The target was a DUF3795 domain-containing protein from an unclassified Desulfotomaculum.

Target sequence: MNIAGDYDCSLVAPCGIFCGECPLFKANDNPEMLEDAKAKGYNISPCPGCRSIKGNCPVLETQCETFACANGHEVVFCFDCPDFPCVKLNPAADGADVLPHNIKVFNLCHIKQKGLEKFLEEAAHIKNRYYNGKIMIGKGPRID

Starting nanobody, numbered sequentially along the chain like the target: EVQLVESGGGLVQAGGSLRLSCVASGITIRTNSMAWYRQPPGNERDWVATIYQSLTLYADSVKGRFTVSRDNAKNTLYLQMNSLEPEDTATYYCWDRYDRIWGQGTLVTVSS

Structure prediction before any mutation:
């Protein structure tokens, strides 16, 4: 179901990642990316989002274990799992400057407290703060 | 006291439609994770559909035919079932995940 056409809630993965900012999802609106990849011999399809492909992410050899776990627990989001927060959501310094894996628990808590619509309205600011914010001890990451 | 009361079940011919209702009392369904499950005769309870705020999710077997919705003013969850098939015959249950309560169920029988 689409929310007024402005936000697609189904693009929020069970783990809290927003698929709308994924390069493979953005390829749906940029067909030249697919033509370039095909011409170079890559068999790449645009991704319609983790919920649509049931966690069978094109960059993985097997189903995403976090997606499979959420599905097995029959939860819409991991914050409803009795094991939340679990090791699959654990932050790690490795890759944190380029991958959004550390944002999962924050996003999940934001969704639970403020709702999906508010999260989607703020998702771009949350992502910007994650990648570009300056850490200030006691105050969290700041832009400016 | 939290209660979920389903209604709208009955006998319908294949290709027909039914709308199930689940009236909640003692809770507000507006922000809660609510779901429909069904239990076919002699089988386990299967997930059908979930609604969480504006997000709706469906089992593959019902996608495109069933629609879950809610009316916040009436505190009521709905399941609109179209293009019914004999395989849809089951007792349908409303589930409130947050309070961990089930409704009593409503029987849907789809004849060929």
């Amino acid at each position: 179901m689409n929310i007024a056409g402005d936000y697609d809630c189904s693009l929020v993965a069970p783990c809290g990642i927003f698929c709308g900012e994924c390069p493979l999802f953005k390829a749906n609106d940029n067909p030249e990316m697919l033509e370039d990849a095909k011409a170079k011999g890559y068999n790449i399809s645009p991704c319609p989002g983790c919920r649509s492909i049931k966690g069978n992410c094109p960059v993985l050899e097997t189903q995403c274990e976090t997606f499979a776990c959420a599905n097995g627990h029959e939860v819409v989001f991991c914050f409803d799992c009795p094991d939340f927060p679990c090791v699959k959501l654990n932050p790690a310094a490795d890759g944190a400057d380029v991958l959004p894996h550390n944002i999962k628990v924050f996003n999940l808590c934001h969704i639970k407290q403020k709702g999906l619509e508010k999260f989607l309205e703020e998702a771009a600011h949350i992502k910007n703060r994650y990648y570009n914010g300056k850490i200030m001890i006691g105050k969290g990451p700041r832009i400016d | 006291e939290v209660q979920l009361v389903e209604s709208g079940g009955g006998l319908v011919q294949a290709g027909g439609s039914l709308r199930l209702s689940c009236v909640a009392s003692g809770i507000t369904i507006r922000t809660n994770s609510m779901a429909w499950y069904r239990q076919p005769p002699g089988n386990e309870r299967d997930w059908v559909a979930t609604i969480y705020q504006s997000l709706t999710l469906y089992a593959d077997s019902v996608k495109g035919r069933f629609t879950v919705s809610r009316d916040n003013a009436k505190n009521t969850l709905y399941l609109q079932m179209n293009s019914l098939e004999p395989e849809d015959t089951a007792t349908y249950y409303c589930w409130d995940r947050y309070d961990r309560i089930w409704g009593q169920g409503t029987l849907v029988t789809v004849s060929s």

All structures and binding effects described here were computed, and none was measured.

## Candidate 1: S54M + L55H

The CDR2 substitutions S54M + L55H were predicted to bind far worse than the starting nanobody, which remained the parent sequence. L55 had packed against target C9, S10 and F77, while S54 only grazed M1, I3 and C9. Polar histidine may have suited that largely nonpolar patch poorly, but no reliable complex emerged to show it.

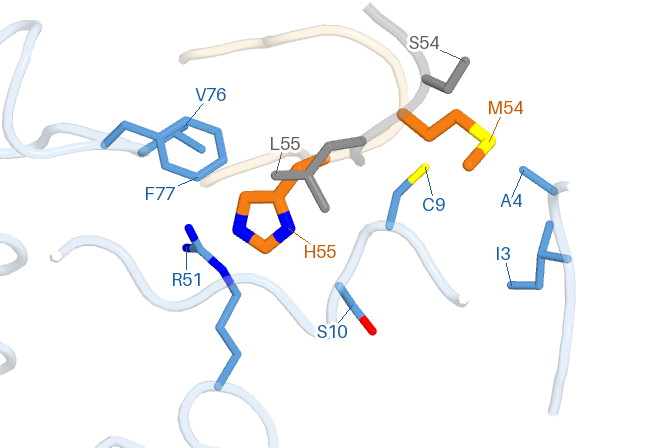
L55H and S54M near target C9, S10 and F77, with old side chains gray, new ones orange and target residues blue. Dashes in these pictures mark polar contacts in a single prediction; a bond that most other predictions lack is treated as absent in the text.

## Candidate 2: Y52I + L55W

With Y52I + L55W, the nanobody was much less likely to bind, by the model, and the pair was dropped. Y52 had rested against target F77, F79 and L116. Both replacements were hydrophobic, yet neither could be placed reliably, suggesting that shape mattered too.

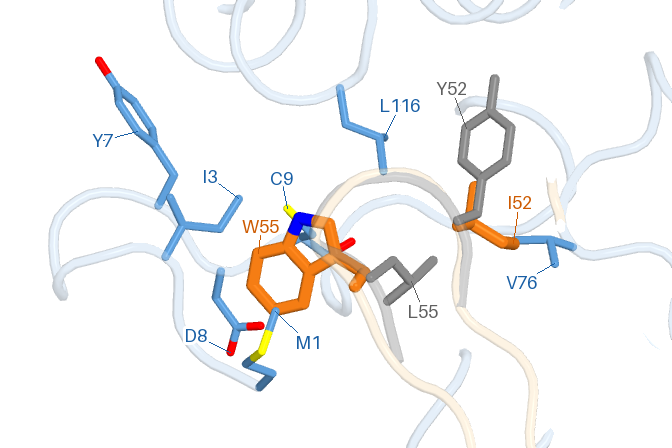
L55W and Y52I, overlaid on the parent's pose, near target C9, V76 and L116.

## Candidate 3: T50W + L55F

T50W + L55F was also predicted to bind far worse and was discarded. In CDR2, T50 had only brushed target V76. Two large rings may have crowded this surface, although the modelled complex was too uncertain to tell.

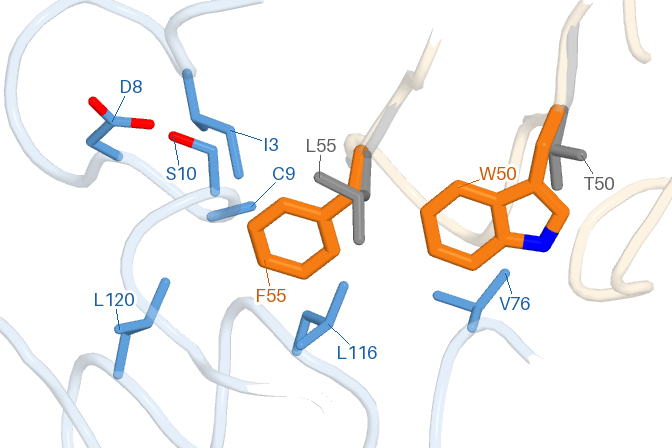
L55F and T50W, overlaid on the parent's pose, near target C9, S10 and V76.

## Candidate 4: Y52W + L55Y

Y52W + L55Y left the nanobody far less likely to bind, by the model, so the parent sequence stayed. Again no dependable pose formed. Every replacement for L55 had carried a ring, hinting that its site preferred a flexible aliphatic side chain, though none was tested alone.

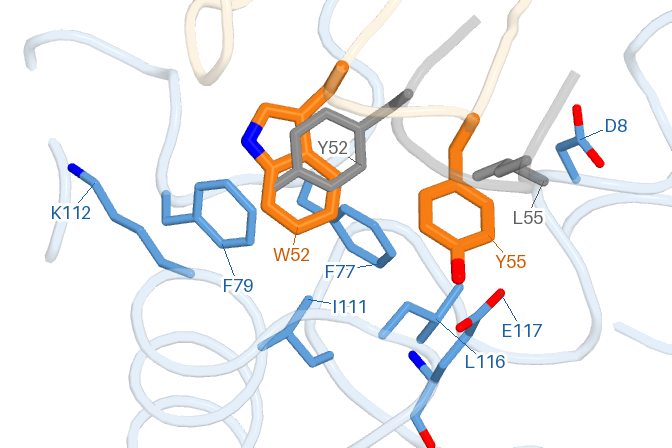
Y52W and L55Y near target F77, F79 and L116.

## Candidate 5: Y52Q + S54A

Y52Q + S54A was predicted to bind better and became the parent sequence. Q52 kept the packing on target F77 and F79, traded L116 for V76, and added a hydrogen bond to D80. Glutamine plausibly suited this boundary, laying its methylenes against nonpolar residues while offering its amide to an acid. A54, like the serine, made only glancing contact.

Elsewhere, binder W47 and T50 engaged target E74 and binder S33 met D80, while framework D60 lost its salt bridge to target K54.

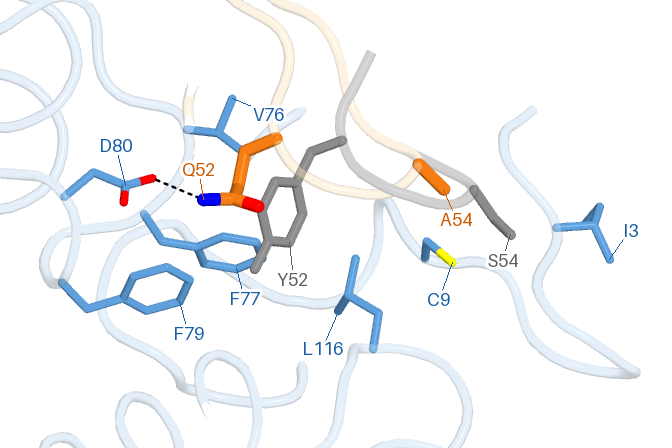
Y52Q and S54A near target C9, F77, F79 and D80.

## Candidate 6: Q52Y + R97Y

Predicted binding was far worse for Q52Y + R97Y, which was not kept. Y52 gave up the hydrogen bond to target D80 and formed one to the I111 backbone, which binder Q53 lost. In CDR3, Y97 reproduced arginine's contacts with target E74, V75 and D80, so the contacts hardly explained the drop. Losing a positive charge beside those acids may have mattered.

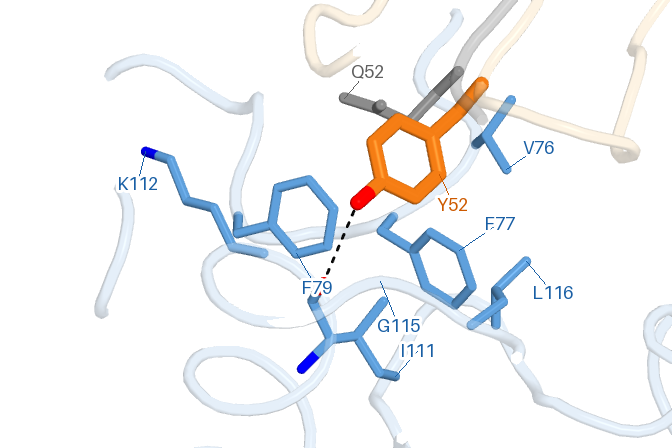
Q52Y near target F77, F79 and I111.

## Candidate 7: A54N + R97Y

A54N + R97Y was much less likely to bind, by the model, and was set aside. A54 had lain loosely by target N2, C9 and L116, whereas R97 had hydrogen-bonded to the E74 backbone. Without a trustworthy pose, the recurring R97Y was only a suspect.

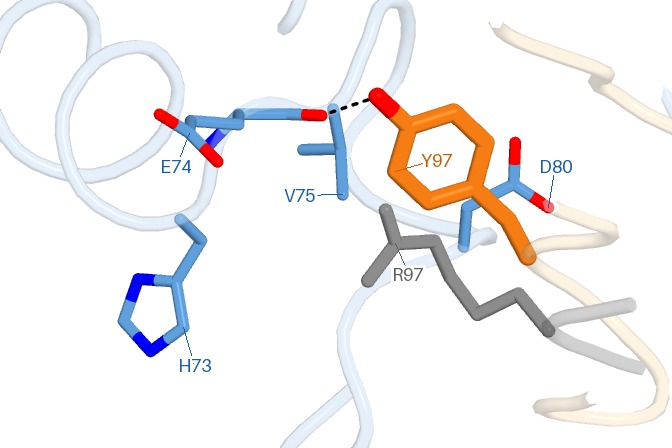
R97Y near target E74, V75 and D80.

## Candidate 8: A54N + L57V

The pair A54N + L57V was predicted to bind better and was carried forward as the parent sequence. N54 gained a hydrogen bond to target E117. The shorter V57, in CDR2, released target V75 but held V76, on which binder T50 now packed too. Binder D60 regained its salt bridge to target K54, and S33 lost its packing on D80.

Either substitution could have helped, but since A54N was acceptable here, R97Y looked the likelier problem in candidate 7.

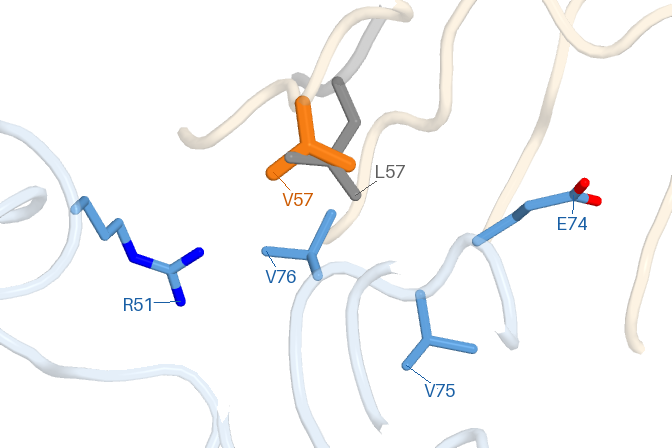
L57V near target V75 and V76.

## Candidate 9: N32R + Q52Y

N32R + Q52Y was predicted to bind worse, leaving the parent sequence in place. CDR1 position 32 made no lasting contact with either side chain. Y52 still packed on target V76, F77 and F79 but lacked the bond to D80, and neighbouring Q53 lost its I111 backbone bond and L116 packing. The ring may have unsettled that part of CDR2.

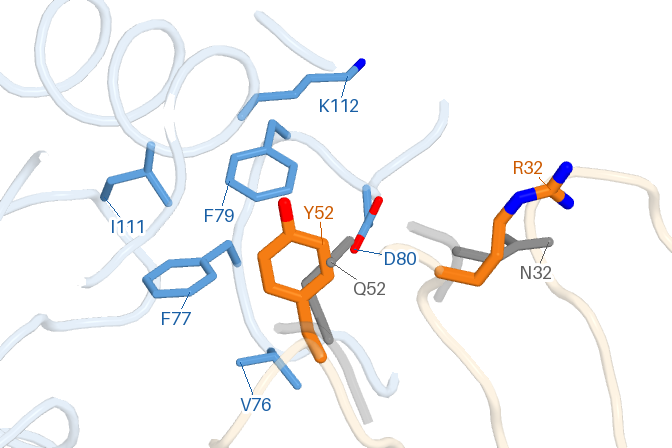
Q52Y and N32R near target F77, F79, D80 and I111.

## Candidate 10: I51V + N54H

I51V + N54H was about as likely to bind as the parent sequence, by the model, and was not adopted. CDR2 position 51 only skimmed target V76, before and after. H54 exchanged the E117 hydrogen bond for packing on target N2, C9 and E117, plus a bond from its own backbone to N2. The added contact brought no evident benefit.

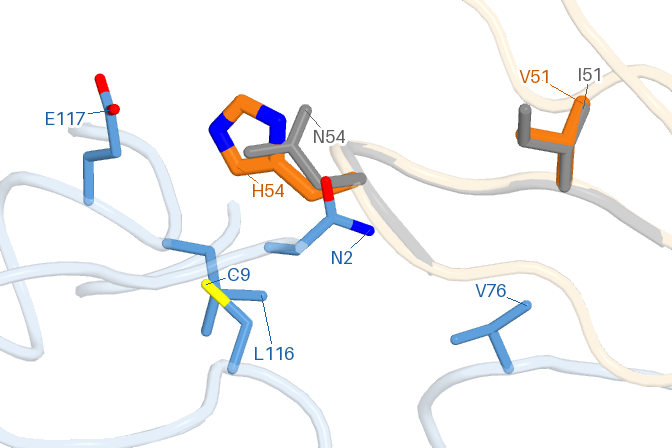
N54H and I51V near target N2, V76 and E117.

## Candidate 11: N54S + Y98K

With N54S + Y98K, the nanobody was predicted to bind better, and it became the parent sequence. The restored S54 hydrogen-bonded through its backbone to target N2, giving up the bond to E117, and binder Q53 lost its packing on L116. Neither tyrosine nor lysine at CDR3 position 98 made a persistent contact, so the contacts left the gain unexplained. Long-range attraction to target acids such as D80 was one possibility.

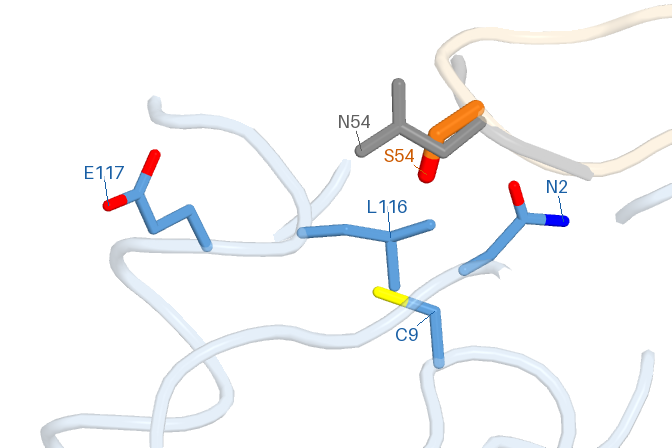
N54S near target N2, C9 and E117.

## Candidate 12: T50G + R97Y

T50G + R97Y was less likely to bind, by the model, and was dropped. Glycine removed threonine's hydrogen bond to the target E74 backbone and most of its contact with V76. Y97 bonded to the target backbone at E74 instead of H73 and packed more widely, on E74, V75 and D80. Although new contacts appeared elsewhere, binder Q52, Q53 and V57 lost their holds on target D80, I111 and V76, respectively.

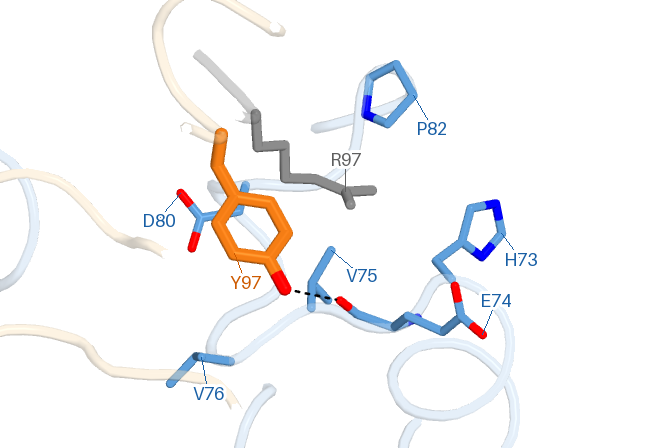
R97Y near target H73, E74, V75 and D80.

## Candidate 13: S33R + Q53L

S33R + Q53L was predicted to bind far worse, so neither substitution was retained. S33 in CDR1 had just touched target D80, while Q53 had hydrogen-bonded to the backbone of I111 and L116 and packed on G115. Leucine's side chain cannot make such bonds, and arginine may have been too long, but no credible pose separated these explanations.

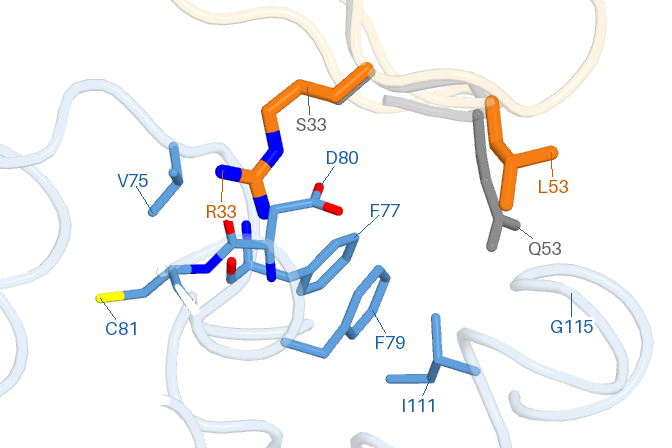
Q53L and S33R, overlaid on the parent's pose, near target D80, I111 and G115.

## Candidate 14: T50G + Q52Y

Predicted binding was essentially unchanged by T50G + Q52Y, and the parent sequence stood. G50 again lost the bond to target E74. Y52 lost the bond to D80 but extended its packing to I111 and L116 and took over the I111 backbone bond from binder Q53. New hydrogen bonds from binder S33, S54 and T56 to target D80, I3 and N2 may have compensated. Tolerance of T50G here cast further suspicion on R97Y in candidate 12.

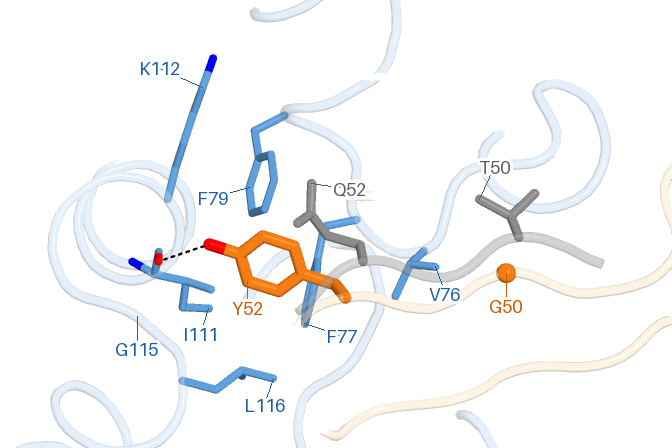
Q52Y and T50G near target V76, F77, I111 and L116.

## Candidate 15: R97K + K98T

R97K + K98T was predicted to bind about equally well and was not taken forward. K97 preserved arginine's bond to the target H73 backbone and its packing on V75, consistent with either long, positive side chain serving here. T98 only grazed target D80, which weakened the idea that position 98 needed a charge.

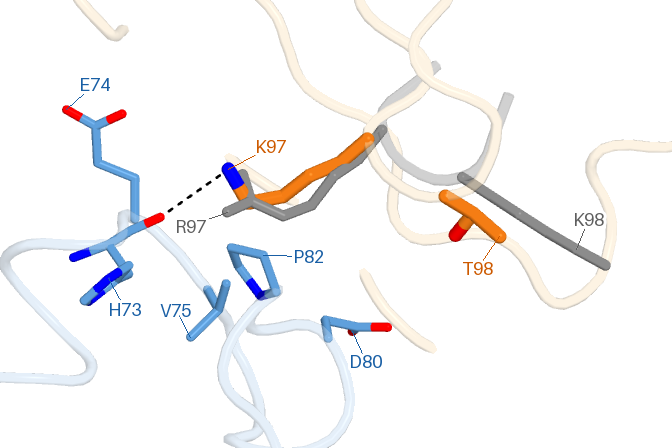
R97K and K98T near target H73, V75 and D80.

## Candidate 16: N32R + R97Y

By the model, N32R + R97Y made binding far less likely, and the pair was discarded. N32 had no stable contact to lose, whereas R97 had held target H73 and V75. No reliable complex formed, and adding a positive charge in CDR1 evidently did not make up for the change in CDR3.

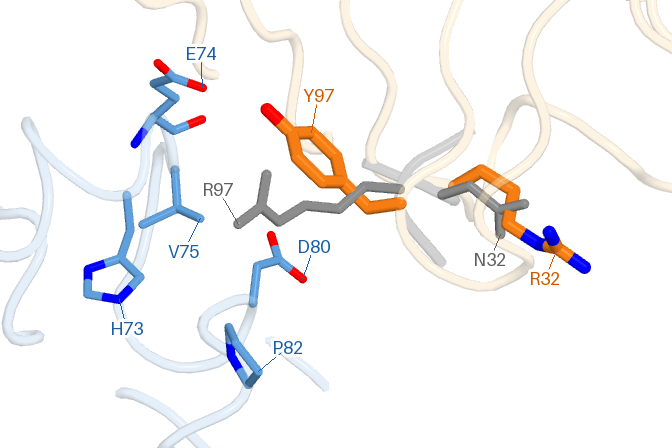
R97Y and N32R, overlaid on the parent's pose, near target H73, V75 and D80.

## Candidate 17: N32R + Q52Y

Tried on the newer parent sequence, N32R + Q52Y was again predicted to bind worse and was not kept. R32 found no steady partner. Y52 retained its packing but lost the bond to target D80, and binder Q53 lost its bond to I111. A new bond from binder S33 to D80 apparently did not compensate.

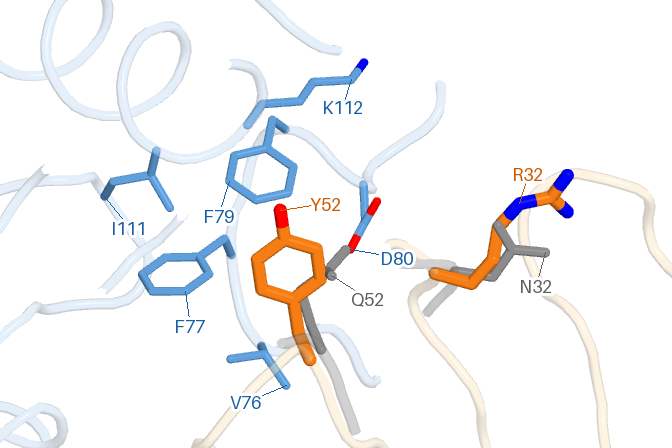
Q52Y and N32R near target V76, F77, D80 and I111.

## What the predictions favored

Candidate 11 was the best overall and was predicted to bind far better than the starting nanobody, with a confidently modelled interface. It carried Y52Q + L57V + Y98K, with position 54 back at serine.

Final sequence: EVQLVESGGGLVQAGGSLRLSCVASGITIRTNSMAWYRQPPGNERDWVATIQQSLTVYADSVKGRFTVSRDNAKNTLYLQMNSLEPEDTATYYCWDRKDRIWGQGTLVTVSS

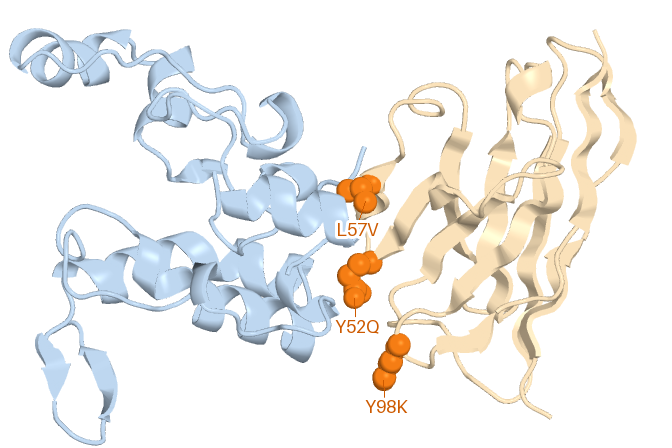
The final complex, with the target pale blue, the binder pale orange and side chains differing from the start as orange spheres.

The predictions favored a CDR2 that covered the target's nonpolar patch with modestly sized side chains and hydrogen-bonded around its rim. Leucine at 55 packed on target C9, S10, V76, F77 and L116, with valine at 57 on V76. Glutamine at 52 combined packing with a bond to target D80, and glutamine at 53 reached the I111 and L116 backbone. Position 54 accepted several residues.

Around target H73 to V75, the favored arrangement was arginine or lysine at binder position 97, supported by Y37, W47 and T50 against E74. Binder D60 supplied an acid for target K54.

Because substitutions came in pairs, individual effects remained inferences. Still, the predictions argued against rings at 55, tyrosine at 97, arginine at 32 and the S33R + Q53L pair, and returning tyrosine to 52 never brought a gain.